# Mutating an antibody Fv against mouse nidogen-2

The target was the thyroglobulin type-1 domain of mouse nidogen-2.

Target sequence: RTVCERWRESLLEHYGGTPRDDQYVPQCDDLGHFIPLQCHGKSDFCWCVDKDGRELQGTRSQPGTRPAC

Starting Fv, with VH and VL each numbered sequentially: VH: QVQLQQSGPRLVRPSQTLSLTCAISGDSISSTSSVWSWIRQSPSRGLEWLGRTYYRSKWYDDYAVSVKSRITVNPDTSRNQFTLQLNSVTPEDTALYYCARGGTDTVVVASAFDYWGQGTLVTVSS VL: QSALTQPASVSGSPGQSITISCTGTSSDIDFFGYFSWYQQHPDKAPKVLLYEVSKRPSGVSSRFSGSKSGNTASLTISGLQAEDQADYHCSSPDLVIGAVFGGGTKLTVL

All structures and changes in binding described here were computed, not measured.

## VH R56F

VH R56, in CDR-H2, lay against the target's F45, with its positive charge close to that of target R60. Replacing it with phenylalanine was predicted to boost binding, and the mutant became the parent.

The new ring kept the F45 contact and also rested on target R60 and S61. The swap probably relieved charge repulsion while supplying a flat surface for the target's arginine to lie against.

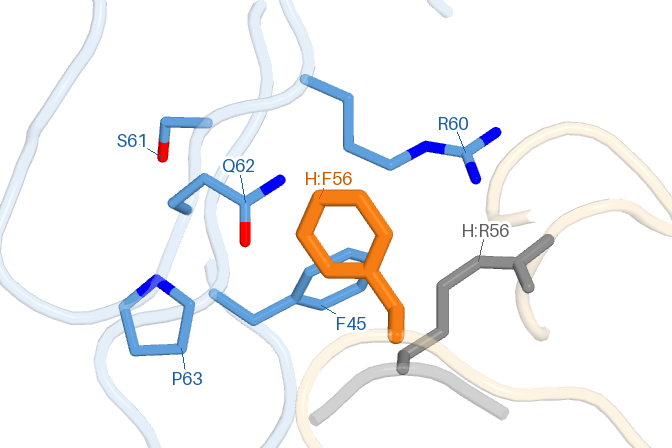
VH R56F, with the old side chain in gray, the new one in orange, and target F45, R60, S61, Q62 and P63 in blue. These views use one predicted model apiece and draw its polar contacts as dashes; the description keeps to bonds found in a majority of the models.

## VH V108P

In CDR-H3, VH V108 touched three aromatic target residues: W7, Y24 and W47. With proline in its place, the modelled interface deteriorated, so valine stayed.

Proline reached only W7, and VL L95 lost its own hold on that tryptophan. The ring may have covered the aromatic patch too poorly, or forced the loop into a less suitable shape.

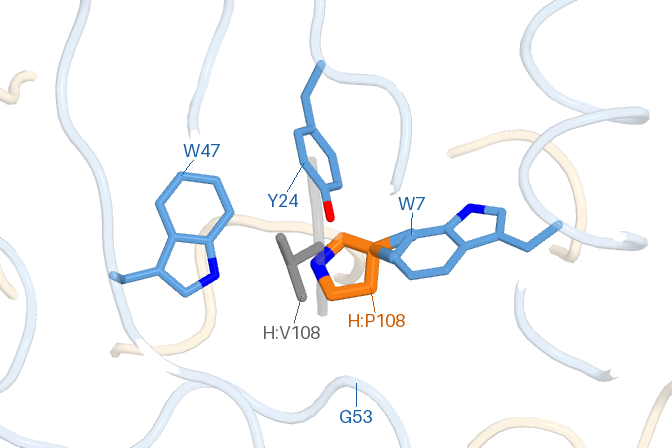
VH V108P beside target W7, Y24, W47 and G53.

## VL F31Y

This mutation added a hydroxyl to VL F31, a CDR-L1 residue resting on target V3. The mutant ranked about level with the parent and was not kept.

Tyrosine still touched V3 and formed hydrogen bonds to target R6 and the backbone of target R1. Elsewhere, VL backbone bonds to target R54 and W7 disappeared, perhaps cancelling the gain.

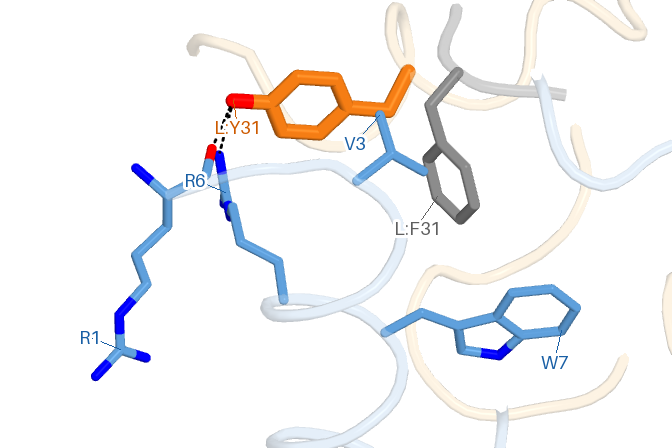
VL F31Y with target R1, V3, R6 and W7.

## VL G33E

VL G33, also in CDR-L1, only grazed target R54. Glutamate here was predicted to impair binding, and the parent kept its glycine.

The new side chain did form a salt bridge with R54, but VL S27 and VL D28 lost their polar contacts with target R6. Glycine permits backbone shapes that other residues resist, so the new bridge may have come at the cost of disturbing the loop.

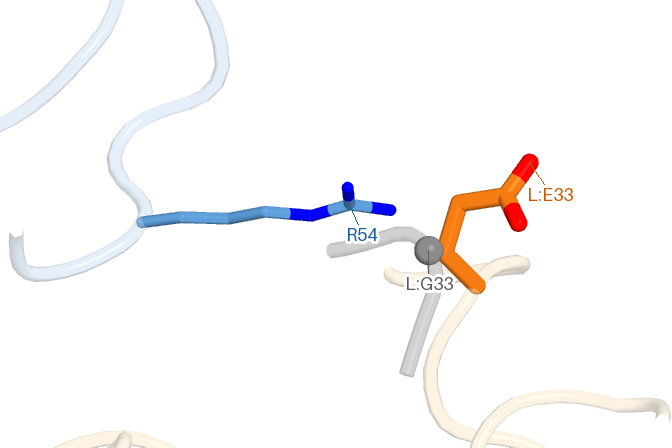
VL G33E next to target R54.

## VH V108L

Leucine offered a longer nonpolar side chain where VH V108 met target W7, Y24 and W47. Predicted binding hardly moved, and valine remained.

Leucine held on to Y24 and W47 while trading W7 for target H40. Set beside the proline result, this suggests that the site accepts different aliphatic shapes as long as they cover enough of the patch.

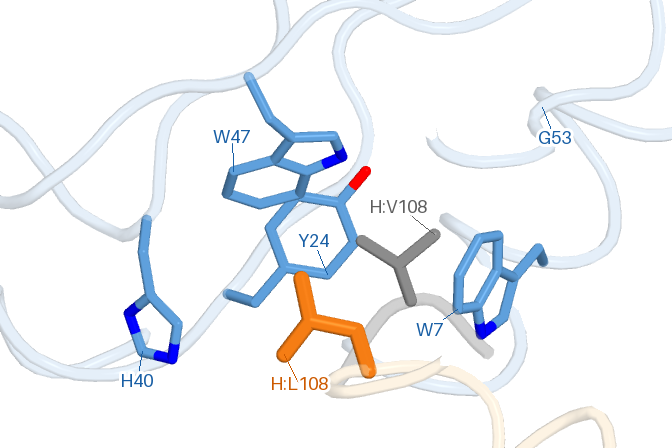
VH V108L among target W7, Y24, H40, W47 and G53.

## VL L95T

VL L95, in CDR-L3, sat against target W7 and S10, and its backbone hydrogen-bonded to W7. The threonine mutant ranked lower and was dropped.

In the altered pose, threonine touched target S10, L11 and H14, with a hydrogen bond to H14, but no longer engaged W7. A small polar side chain was probably a poor substitute for leucine against the tryptophan ring.

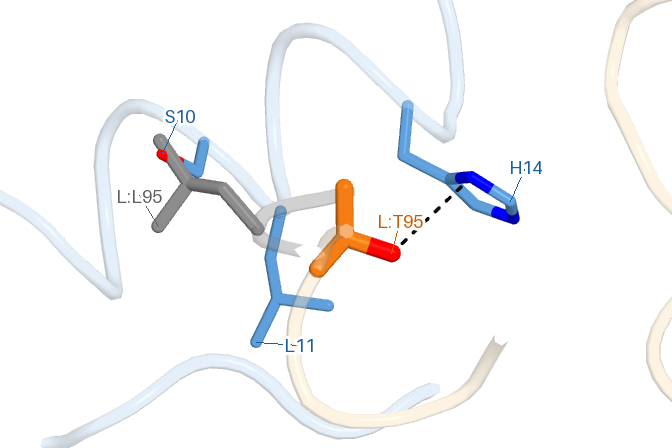
VL L95T near target S10, L11 and H14, with the old binder laid onto the new pose.

## VH D105E

In the parent, VH D105 of CDR-H3 made only glancing contact with target E55 and R60. Lengthening it to glutamate left predicted binding much the same, so the parent stood.

Glutamate reached target Q57, and its backbone bonded to R60. These contacts apparently added little at a loosely engaged position.

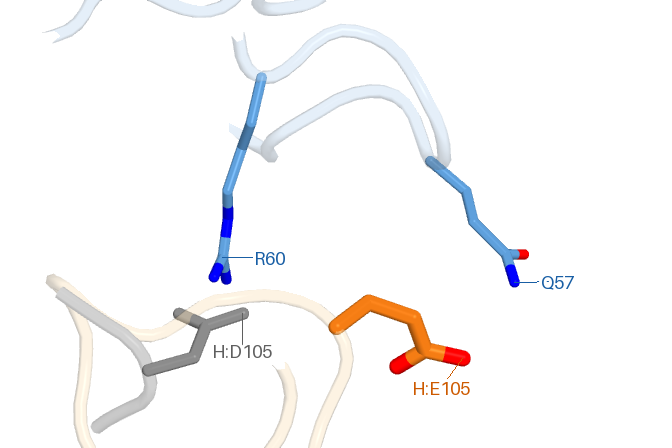
VH D105E near target Q57 and R60, with the old binder superimposed on the new pose.

## VH F56Y

VH F56, which lay against target F45, R60 and S61, was changed to tyrosine. The modelled interface improved slightly, and this mutant became the parent.

The ring kept all three contacts and gained a hydrogen bond to the backbone of S61. That bond may explain the small advantage, although other contacts shifted too: VH T32, for example, lost its backbone bond to R60.

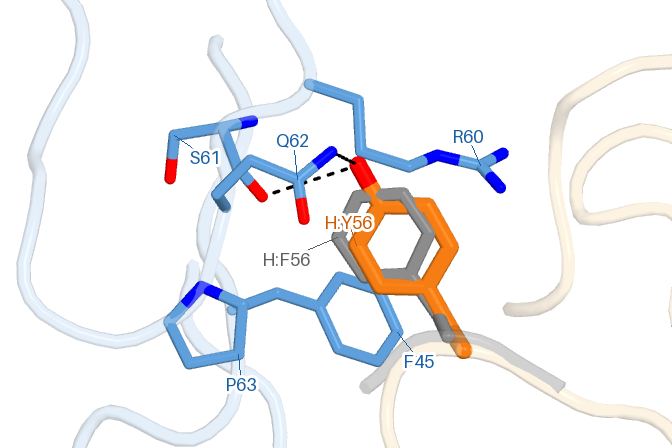
VH F56Y with target F45, R60, S61, Q62 and P63.

## VL I97T

VL I97, in CDR-L3, leaned on target H14. Substituting threonine was predicted to diminish binding, and isoleucine was retained.

Threonine still touched H14, so the local contacts do not explain the result. Its smaller nonpolar surface may have mattered, as may the loss of packing between VH Y60 and target D22 and D44.

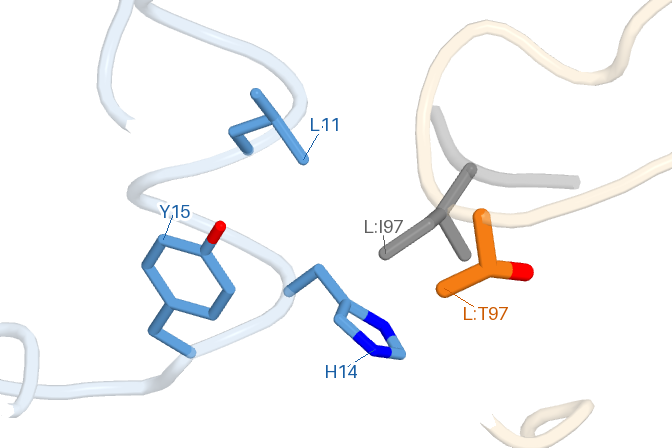
VL I97T beside target L11, H14 and Y15.

## VL V96P

The neighboring VL V96 also rested on target H14. Proline here was predicted to improve binding and was carried forward.

It fitted against target S10 and L11 as well as H14, and took over the backbone hydrogen bond to target W7 from VL L95. Proline restricts its own backbone, so it plausibly steadied CDR-L3 in a shape that matched this target helix while broadening the contact.

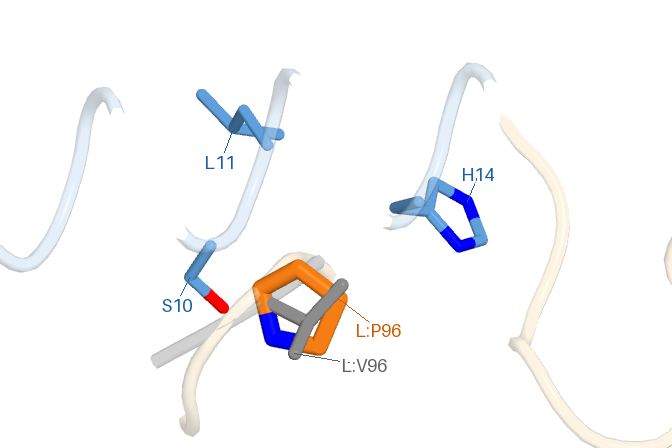
VL V96P alongside target S10, L11 and H14.

## VH D105K

Lysine reversed the charge of VH D105, still at the fringe of target E55 and R60. The ranking was essentially unchanged, and aspartate stayed.

As with glutamate, the backbone formed a hydrogen bond to R60. Since acidic and basic side chains fared alike, charge seemed to matter little here.

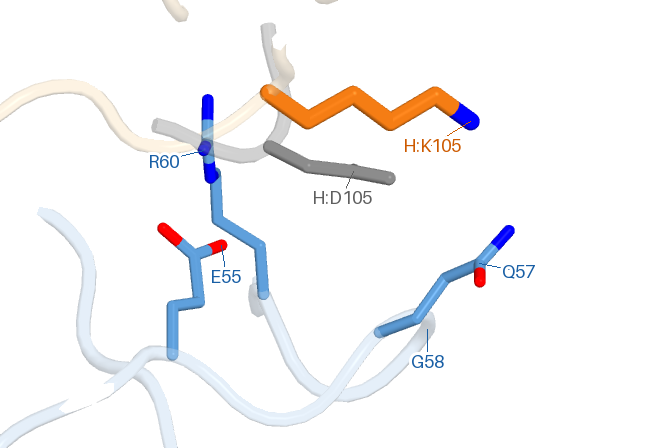
VH D105K with target E55, Q57, G58 and R60.

## VL I97K

With proline beside it, VL I97 now contacted both L11 and H14 of the target. Changing it to lysine made the modelled interface deteriorate sharply, and the mutant was discarded.

Lysine left L11 and merely brushed target H14 and Y15. Together with the threonine result, this points to a need for nonpolar bulk against the helix, where a charged group would be costly to bury.

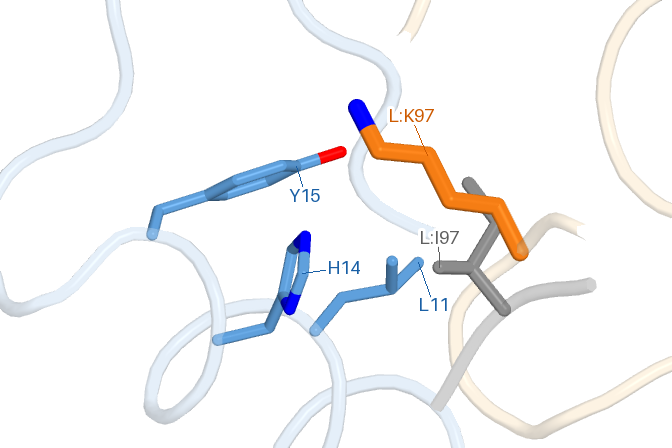
VL I97K near target L11, H14 and Y15.

## VL D28H

VL D28, in CDR-L1, formed a salt bridge with target R6. The histidine mutant ranked roughly alongside the parent and was not adopted.

Histidine scarcely reached R6, but the backbone of VL S27 picked up a hydrogen bond to it. Either that compensated, or the bridge contributed little, as is common for charge pairs exposed to water.

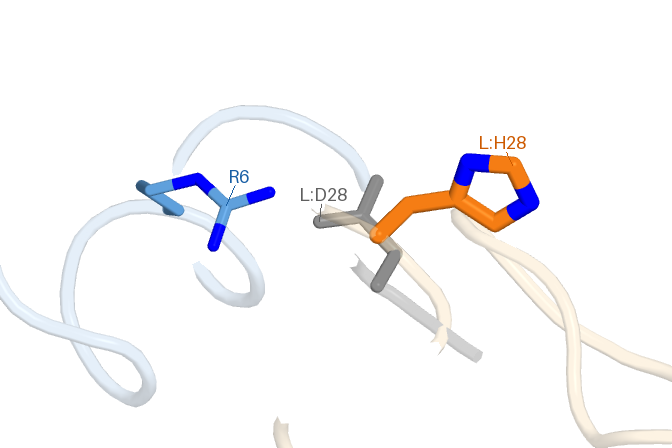
VL D28H next to target R6.

## VL F31K

VL F31, still resting on target V3, was replaced with lysine. No appreciable change in binding was predicted, so phenylalanine remained.

Lysine kept the V3 contact, presumably through the hydrocarbon part of its side chain. With tyrosine also tolerated, this position appeared undemanding.

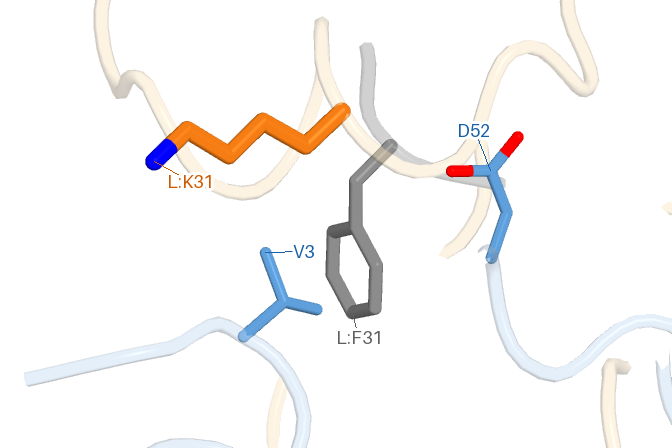
VL F31K with target V3 and D52.

## The design with VH R56Y and VL V96P

The best design carried VH R56Y, reached by way of phenylalanine, and VL V96P. It ranked far higher than the starting Fv, although its interface was predicted with only moderate confidence.

Final sequence: VH: QVQLQQSGPRLVRPSQTLSLTCAISGDSISSTSSVWSWIRQSPSRGLEWLGRTYYYSKWYDDYAVSVKSRITVNPDTSRNQFTLQLNSVTPEDTALYYCARGGTDTVVVASAFDYWGQGTLVTVSS VL: QSALTQPASVSGSPGQSITISCTGTSSDIDFFGYFSWYQQHPDKAPKVLLYEVSKRPSGVSSRFSGSKSGNTASLTISGLQAEDQADYHCSSPDLPIGAVFGGGTKLTVL

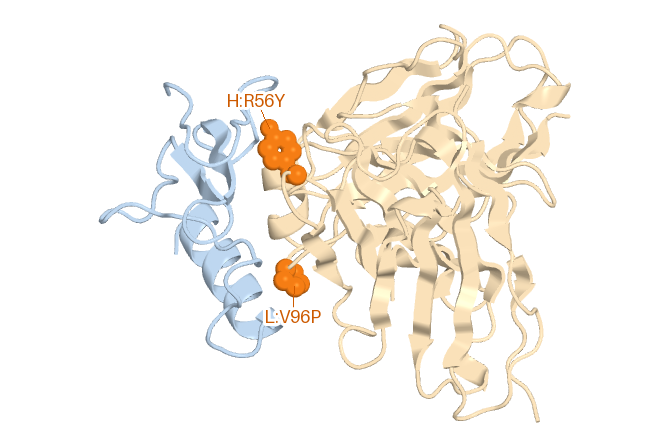
The final complex, with the target in pale blue, the binder in pale orange, and the side chains of VH Y56 and VL P96 as orange spheres.

## What this target wants from a binder

The predictions favor an uncharged aromatic ring at VH 56, facing target F45, R60 and S61, with tyrosine slightly ahead of phenylalanine. Along the target helix bearing W7, S10, L11 and H14, they favor a nonpolar run of leucine, proline and isoleucine at VL 95 to 97. At VH 108, either valine or leucine suits the aromatic patch around target Y24.

In the final model, VH Y60 also lay against target D22, H40, D44 and F45, VH Y54 hydrogen-bonded to H40, and VH K58 paired with D44, though none of these binder positions was varied. VL 28, VL 31 and VH 105 tolerated the changes tried without benefiting.

The predictions argue against arginine at VH 56, proline at VH 108, glutamate at VL 33, threonine at VL 95 or VL 97, and above all lysine at VL 97. Overall, they favor well-fitted nonpolar and aromatic contacts over adding a salt bridge or hydrogen bond at the expense of existing contacts.